The site addressed here, on a HicB family antitoxin of a type II toxin-antitoxin system, poses a problem of mixed chemistry. Its strands and loops place acidic and polar groups beside hydrophobic side chains, with helices close by. A nanobody (VHH) must cover the nonpolar patches while replacing the hydrogen bonds that the polar groups would otherwise make with water. All structures and binding effects described here are computed, not measured.

Target sequence: MVDQYSIRIHIEEVENGQYLATSDEIPGLIAQGRTIEEAMEIAHDVARRLLESYKEHGDPLPDGLRRAKPGIDLDIAVTA

Starting nanobody: QVQLQESGGGLVQAGGSLRLSCAASGTLSSFVASGWYRQAPGKEREFVATITSSGRTNYADSVKGRFTISRDNAKNTVYLQMNSLKPEDTAVYYCAVLPSDGVGDFRDYAYWGQGTQVTVSS

Here is the predicted structure of the unmutated complex.
């Protein structure tokens, strides 16, 4: 069975109109994008790579990490 | 060009304190995030702490409650106050800053310092 995790990210606008994504649950996750959507996409990729690295090196996962639930409710950002 | 100069490292007894500084110079006038990483002998470089331009901070679980990251925008300087030091904190500490025009993972686009040695003895 594939392990899945729920990760809360914080996205804030920074200088030059770009967006910075961080996560209290994966403290080393720091990603920057030109739009909210891009920052989310990059943050997801960074999170995946960090979790893969933890598994490959046998490192403990971050204390705040939560497994994905059988069902989830989501709010999504839509540009129109 | 951006140059980062770390200082404040050294030898300290367990339970002691050190304050690391990272001064940025050159053409970069602002950072959207700054952070500290460390590398012990034989280990990979690991995340320690970050601070964003809005003041939001994040810490590795191993240093929470003992280390505090801060910045002084007027001096273009980032600090790491390290309290209650343990032998496990022994490492080379690297400063990193993320420029405002970067895109991607912090680690890929940050400017890095050369590192400062911190040694904690029993």
């Amino acid at each position: 069975m594939v392990d899945q995790y729920s990760i809360r990210i914080h996205i804030e606008e920074v200088e030059n109109g770009q967006y910075l994504a961080t996560s209290d649950e994966i403290p080393g996750l720091i990603a920057q994008g030109r739009t909210i959507e891009e920052a989310m996409e990059i943050a997801h990729d960074v999170a995946r790579r960090l979790l893969e690295s933890y598994k490959e090196h046998g490192d403990p996962l971050p204390d705040g990490l939560r497994r994905a639930k059988p069902g989830i409710d989501l709010d999504i950002a839509v540009t129109a | 060009q951006v140059q980062l100069q770390e200082s404040g490292g050294g030898l300290v007894q367990a339970g002691g304190s050190l304050r690391l500084s990272c001064a940025a110079s050159g053409t970069l006038s602002s950072f959207v995030a700054s952070g500290w990483y460390r590398q012990a002998p034989g280990k990979e470089r690991e995340f320690v702490a970050t601070i964003t331009s809005s003041g939001r901070t994040n810490y590795a679980d191993s240093v929470k409650g003992r280390f505090t990251i801060s910045r002084d925008n007027a001096k273009n300087t980032v600090y790491l106050q390290m309290n209650s030091l343990k032998p496990e904190d022994t490492a080379v500490y690297y400063c990193a800053v993320l420029p405002s025009d970067g895109v991607g993972d912090f680690r890929d686009y940050a400017y890095w310092g050369q590192g400062t040695q911190v040694t904690v003895s029993s």

Numbering runs sequentially along each chain, not by an antibody scheme. Target residues are labelled as such, and all others belong to the nanobody. In the starting model, CDR3 runs along target I30 and Q32, CDR2 meets target H10, E12 and D24, and CDR1 reaches target V14 and E15. Each trial modifies the current lead, initially this starting design, and its mutations are kept only if they improve on it.

## Trial 1: S30Y+F106Y

Engineered into the current lead, S30Y+F106Y is predicted to loosen binding. In CDR1, S30 hydrogen-bonds to target E15, whereas Y30 only rests against it. In CDR3, Y106 keeps the phenylalanine's backbone hydrogen bond and side-chain contact with target I30. The lost serine bond or the new hydroxyl near a hydrophobic residue could be responsible, but the pair does not separate them.

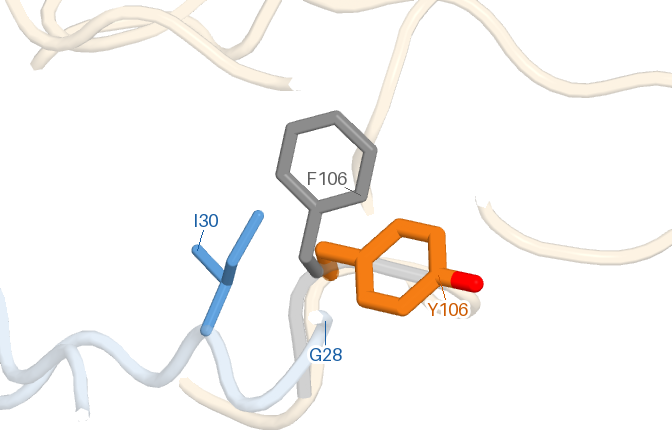
F106Y near target G28 and I30, with the old side chain in gray, the new one in orange and target residues in blue. Only one of the repeated predictions is pictured each time, with dashes for its possible hydrogen bonds; the description keeps to bonds found in a majority of the models.

## Trial 2: G104Y

The G104Y variant's affinity is estimated to be lower than that of the current lead. G104 in CDR3 pairs its backbone with that of target Q32. Tyrosine loses this bond and only grazes nearby residues, including target I42, V46 and R49, while S30 and S100 also lose hydrogen bonds. The loop probably accommodates a bulky side chain poorly here.

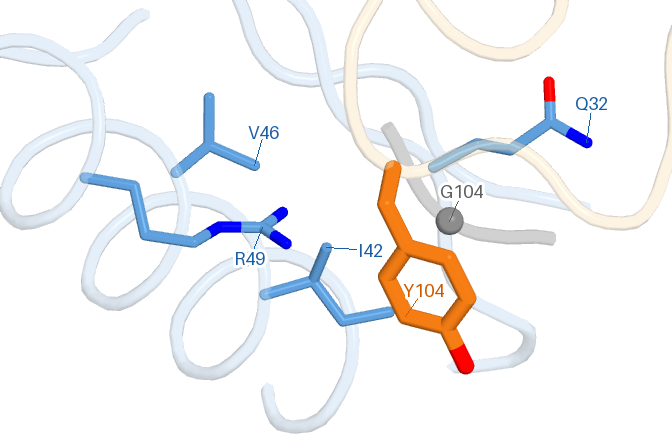
G104Y with target Q32, I42, V46 and R49.

## Trial 3: S100G+G104P

Against the target, S100G+G104P makes for a much worse binder in the prediction. S100 in CDR3 hydrogen-bonds to target N16, Q18 and Q32, and glycine retains only the backbone bond to the last. P104, which has no amide hydrogen and restricts the backbone, no longer pairs with target Q32. G102 also loses its bond to target Q18. Both mutations plausibly weaken the loop's polar network.

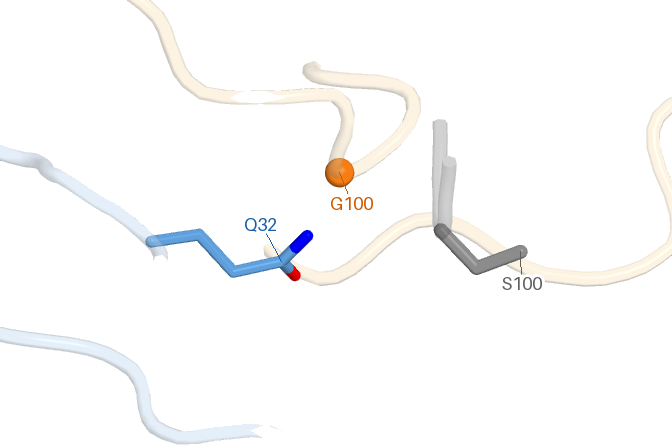
S100G beside target Q32, with the old binder laid onto the new pose.

## Trial 4: R107V

The R107V mutation is expected to preserve binding, and it is not carried forward. R107 in CDR3 only brushes target L50, and valine has no persistent partner. A backbone hydrogen bond to target Q32 passes from S100 to P99. The arginine side chain appears to contribute little.

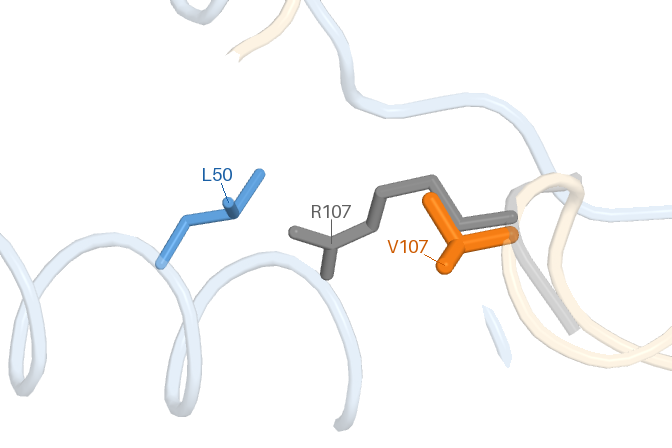
R107V near target L50.

## Trial 5: R56K+V103A

Estimated affinity for R56K+V103A falls below that of the current lead. In CDR2, lysine keeps the arginine's salt bridge to target D24 and its contact with target H10. In CDR3, shortening V103 to alanine removes contact with target R34. That lost surface may explain the decline, although lysine could also be an imperfect substitute for the broader guanidinium group.

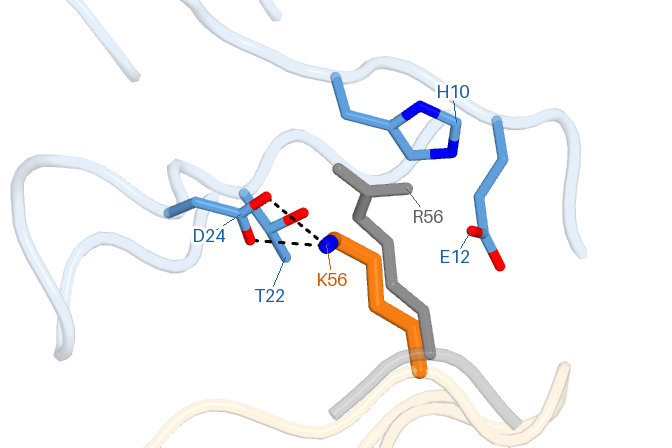
R56K with target H10, E12, T22 and D24.

## Trial 6: P99K

P99K makes for a better predicted binder and becomes the current lead. P99 in CDR3 has only slight contact with target Q32, whereas K99 takes over the backbone hydrogen bond that S100 made to it. S100 now lies against target E15, and D108 forms a salt bridge with target R49, although R107 also approaches that positive charge. The lysine side chain has no evident partner, so the gain may come from releasing proline's constraint on the loop.

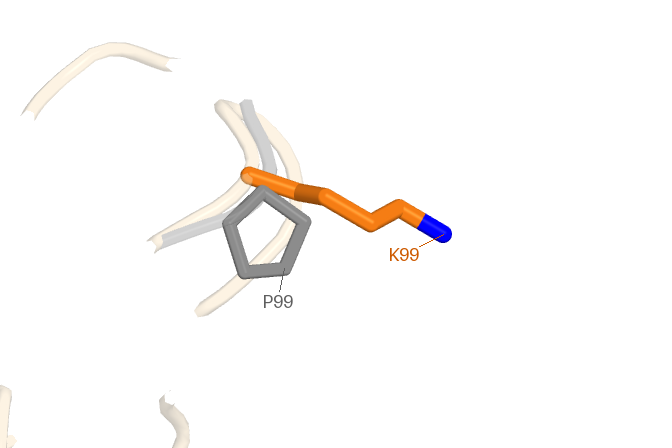
P99K, with no target residue close enough to be drawn.

## Trial 7: D101S+G104W

Introduced into the current lead, D101S+G104W loosens modelled binding sharply. Position 101 in CDR3 is marginal to the interface with either side chain. W104 lies against target Q32 but gives up the glycine's backbone pairing, and K99 loses its own bond to that residue. The earlier tyrosine result makes tryptophan the likelier cause, though it is not isolated.

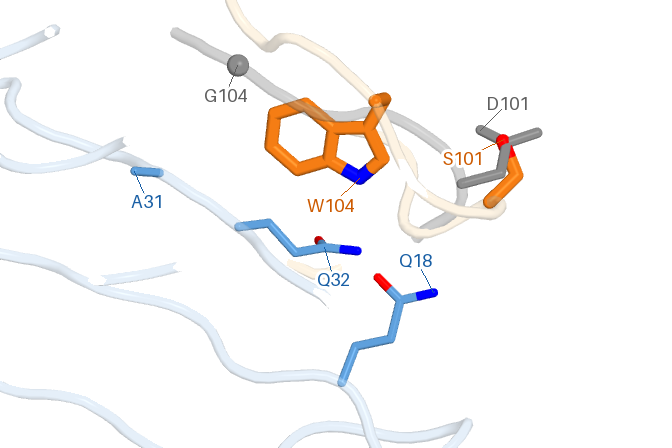
G104W and D101S with target Q18, A31 and Q32, the old binder laid onto the new pose.

## Trial 8: L98S+Y109L

The L98S+Y109L variant's affinity is estimated to be higher than that of the current lead, which it replaces while keeping K99. Both positions lie in CDR3. Where L98 only rested against target Q32, serine hydrogen-bonds to it, and L109 makes a contact with the same glutamine that Y109 lacked. A33 in CDR1 gains contact with target L20, while the salt bridge from D108 to target R49 disappears. Giving the glutamine both a polar partner and nonpolar cover may be the benefit, but neither mutation can be credited alone.

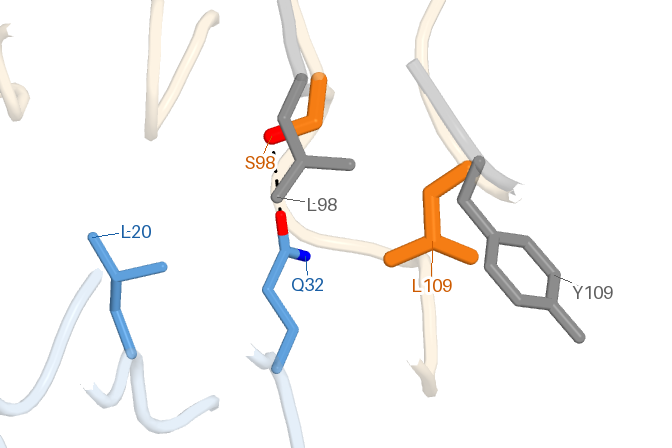
L98S and Y109L with target L20 and Q32.

## Trial 9: R56Y+K99H

R56Y+K99H yields a worse binder by prediction. R56 in the current lead hydrogen-bonds to target H10 and forms a salt bridge with target D24. Tyrosine stays against the histidine without bonding to it and offers the aspartate only a neutral hydrogen bond. H99 retains the backbone bond to target Q32. The visible losses center on position 56, though a cost from histidine is not excluded.

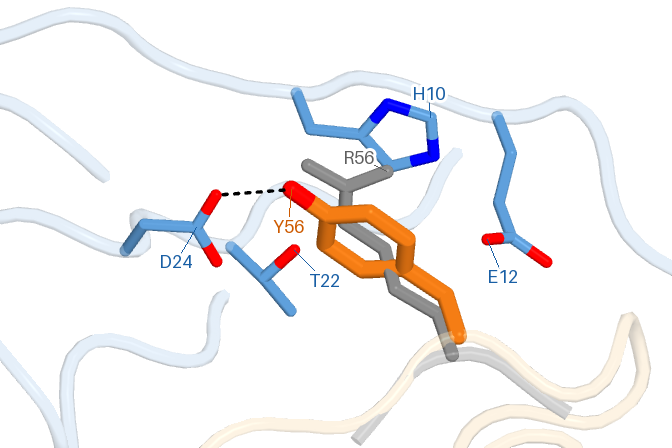
R56Y with target H10, E12, T22 and D24.

## Trial 10: S98V

Placed in the current lead, S98V is computed to loosen binding. Valine cannot reproduce the serine's hydrogen bond to target Q32 and scarcely reaches that residue. L109 loses contact with the glutamine too, as does A33 with target L20. This single mutation supports the inference that a small polar side chain suits position 98.

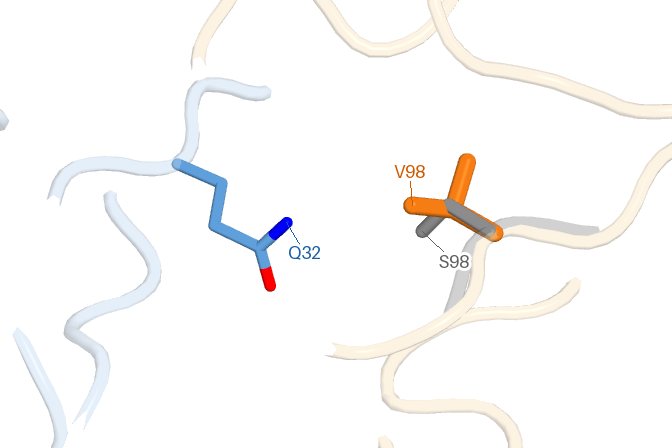
S98V beside target Q32.

## Trial 11: G104Y

In the current background, G104Y has an estimated affinity far below that of the current lead. This time tyrosine keeps the backbone pairing with target Q32 and adds further bonding and contact to it. However, S98 loses its hydrogen bond to target Q32, R56 loses its bond to target H10, and A33 leaves target L20. Backbone pairing alone therefore cannot explain the preference for glycine, and the added bulk may disturb the wider fit.

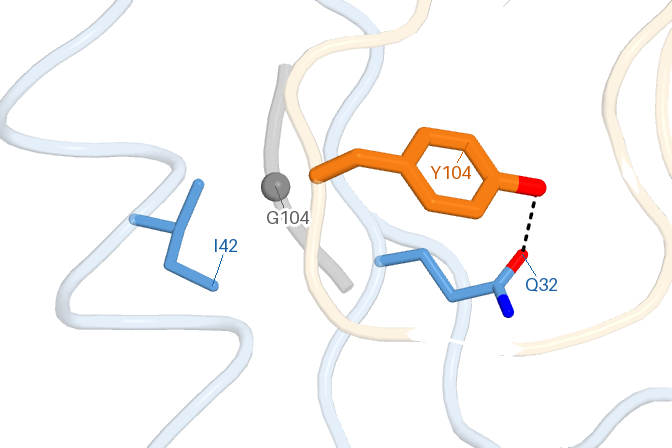
G104Y with target Q32 and I42.

## Trial 12: A33I+R56E

Against the target, A33I+R56E makes for a much worse modelled binder. I33 maintains the alanine's contact with target L20. E56 loses the arginine's interactions with target H10 and D24 and puts a negative charge near target E12. Neighboring N58 also lets go of target D24 and P27. Charge reversal against an acidic patch is the likely cause, although the isoleucine is not tested separately.

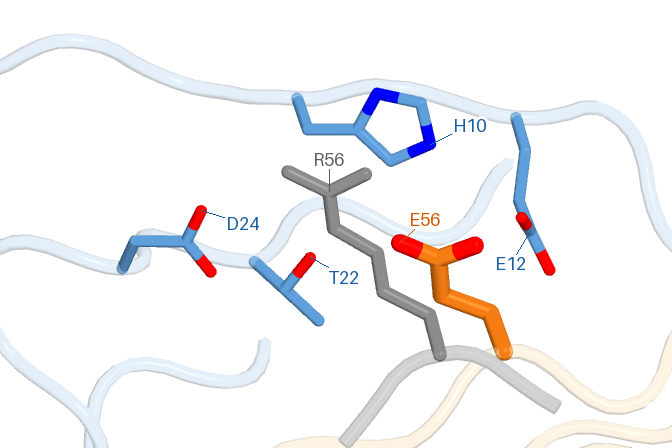
R56E with target H10, E12, T22 and D24.

## Trial 13: S100R+G104R

Engineered into the current lead, S100R+G104R is predicted to loosen binding greatly. R100 gains a salt bridge with target E15 and a backbone bond to target Q32, but gives up the serine's hydrogen bonds to target N16 and Q18. R104 loses the backbone pairing with target Q32, and S98 and K99 lose their bonds to it as well. The new ion pair apparently cannot offset the disruption of CDR3.

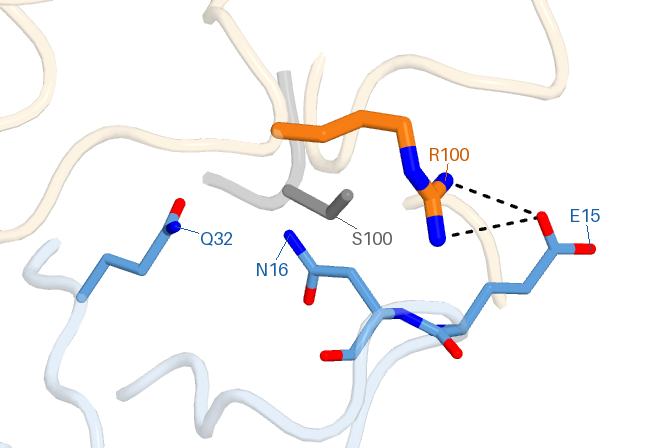
S100R with target E15, N16 and Q32.

## Trial 14: L109V

The L109V variant's affinity is estimated to be close to that of the current lead, which stays in place. The shorter valine keeps only a glancing contact with target Q32, and no other interaction changes. Close contact from position 109 thus seems dispensable.

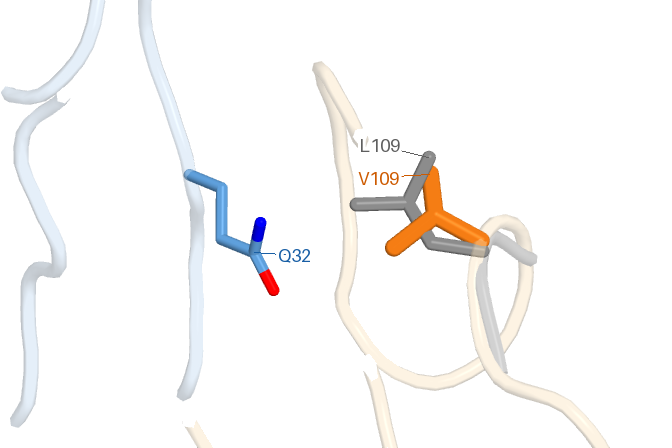
L109V beside target Q32.

## Trial 15: A33V+L109Y

A33V+L109Y makes for an essentially unchanged binder in the model and is not adopted. V33 extends the alanine's contact with target L20 to target I30, and Y109 rests against target Q32 as leucine does. S100 gains a backbone bond to target Q32, while S98 and R56 lose their hydrogen bonds to target Q32 and H10, respectively. Gains and losses may cancel.

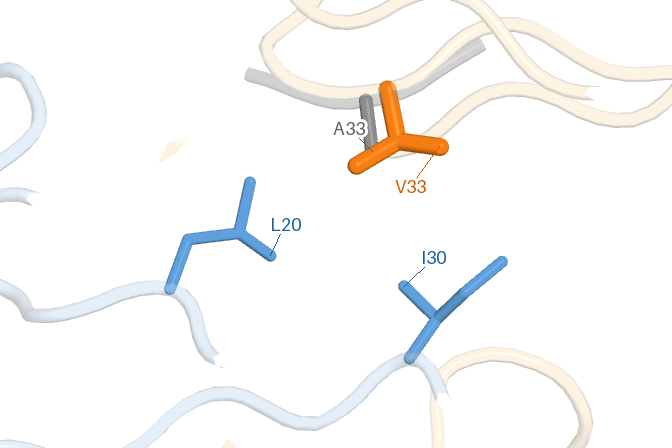
A33V with target L20 and I30.

## Trial 16: S54R

Added to the current lead, S54R is expected to preserve binding, so serine is retained. S54 in CDR2 hydrogen-bonds to target E12. Arginine instead lies along that glutamate and bonds to the backbone of target E13, without forming a salt bridge. One polar interaction seems simply to replace another, despite the acidic surroundings.

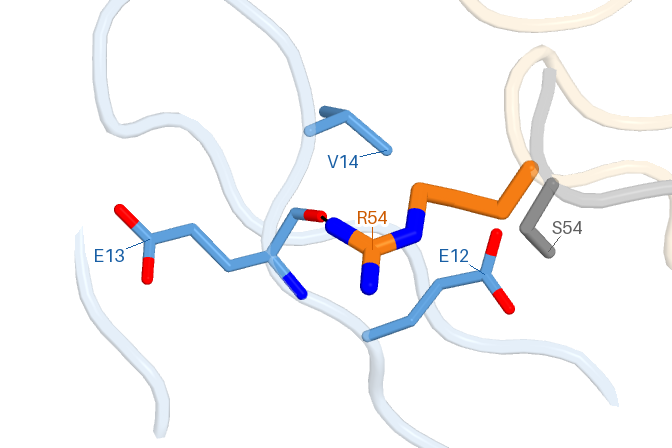
S54R with target E12, E13 and V14.

## Trial 17: R56Y

The estimated affinity of R56Y alone is lower than that of the current lead. Tyrosine again replaces the salt bridge to target D24 with a hydrogen bond and loses the bond to target H10. N58 gains a bond to the backbone of target S23 but leaves target P27. This mutation therefore carries a cost without K99H, consistent with a preference for arginine's charge and hydrogen-bond donors.

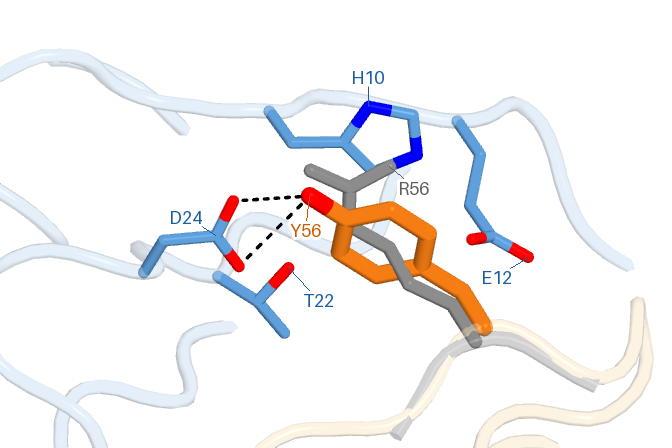
R56Y with target H10, E12, T22 and D24.

## Trial 18: F106W

Against the target, F106W makes for a worse predicted binder. Tryptophan keeps both the backbone pairing and the side-chain contact with target I30, and only the contact between A33 and target L20 is lost. The larger ring may crowd this hydrophobic patch, but the contacts explain the result only weakly.

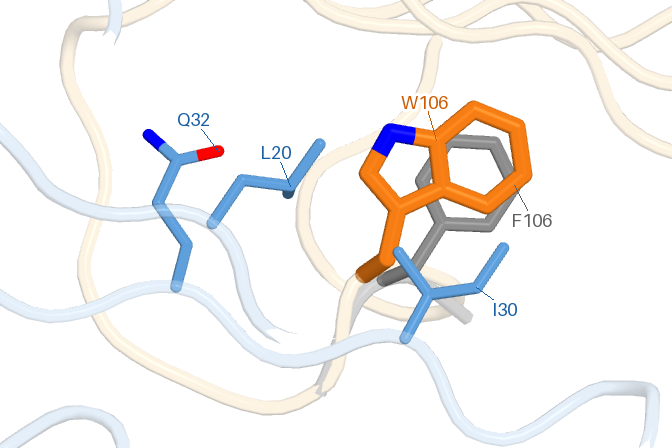
F106W with target L20, I30 and Q32.

## Trial 19: A33T+N58Y

Built into the current lead, A33T+N58Y loosens computed binding severely. N58 in CDR2 hydrogen-bonds to target D24 and rests against target P27, whereas tyrosine engages target T22 instead. T33 contacts target I30 in place of target L20. The nanobody shifts on the target, and S98 and L109 both lose target Q32. The bulky tyrosine may force this movement, but threonine could contribute.

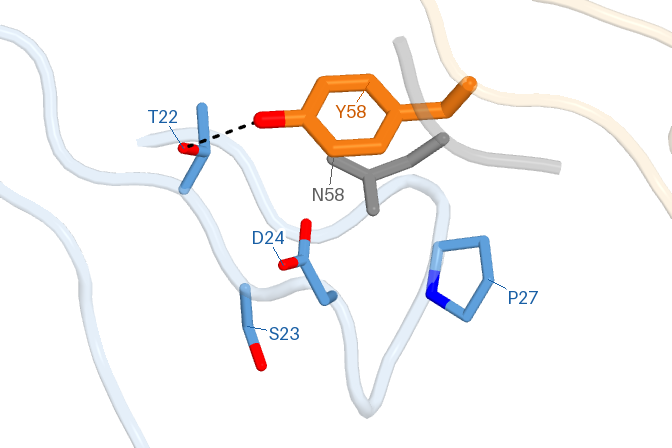
N58Y with target T22, S23, D24 and P27.

## The final design and its interface

The best design overall comes from trial 8 and carries L98S+P99K+Y109L. It is predicted to bind better than the starting nanobody, and its modelled interface is of moderate confidence.

Final nanobody: QVQLQESGGGLVQAGGSLRLSCAASGTLSSFVASGWYRQAPGKEREFVATITSSGRTNYADSVKGRFTISRDNAKNTVYLQMNSLKPEDTAVYYCAVSKSDGVGDFRDLAYWGQGTQVTVSS

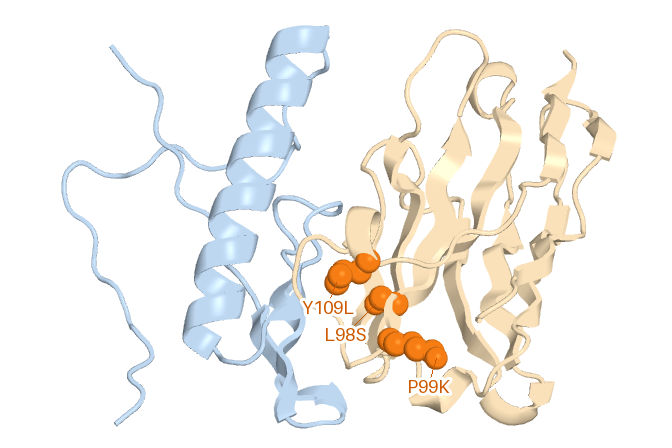
The final complex, with the target in pale blue, the binder in pale orange and the side chains that differ from the start as orange spheres.

The predictions favor a CDR3 that lies closely along the target strand, with backbone hydrogen bonds from K99, G102 and G104 to target Q32 and from F106 to target I30. They favor glycine at 104, phenylalanine at 106, a small hydroxyl-bearing side chain at 98, and lysine over proline at 99. S100 bonds to target N16 and Q18, although it is only ever replaced together with G104.

In CDR2, the predictions favor arginine at 56 against target H10 and D24, supported by N58. Framework residues E44, F47 and D61 also contact the target but are untested. Positions 54, 107 and 109 tolerate the substitutions tried. The changes to avoid are added bulk at 104 or 106, valine at 98, loss of the positive charge at 56 and, less certainly, a large aromatic at 58. New local contacts bring no predicted gain when they come at the expense of the surrounding hydrogen-bond network.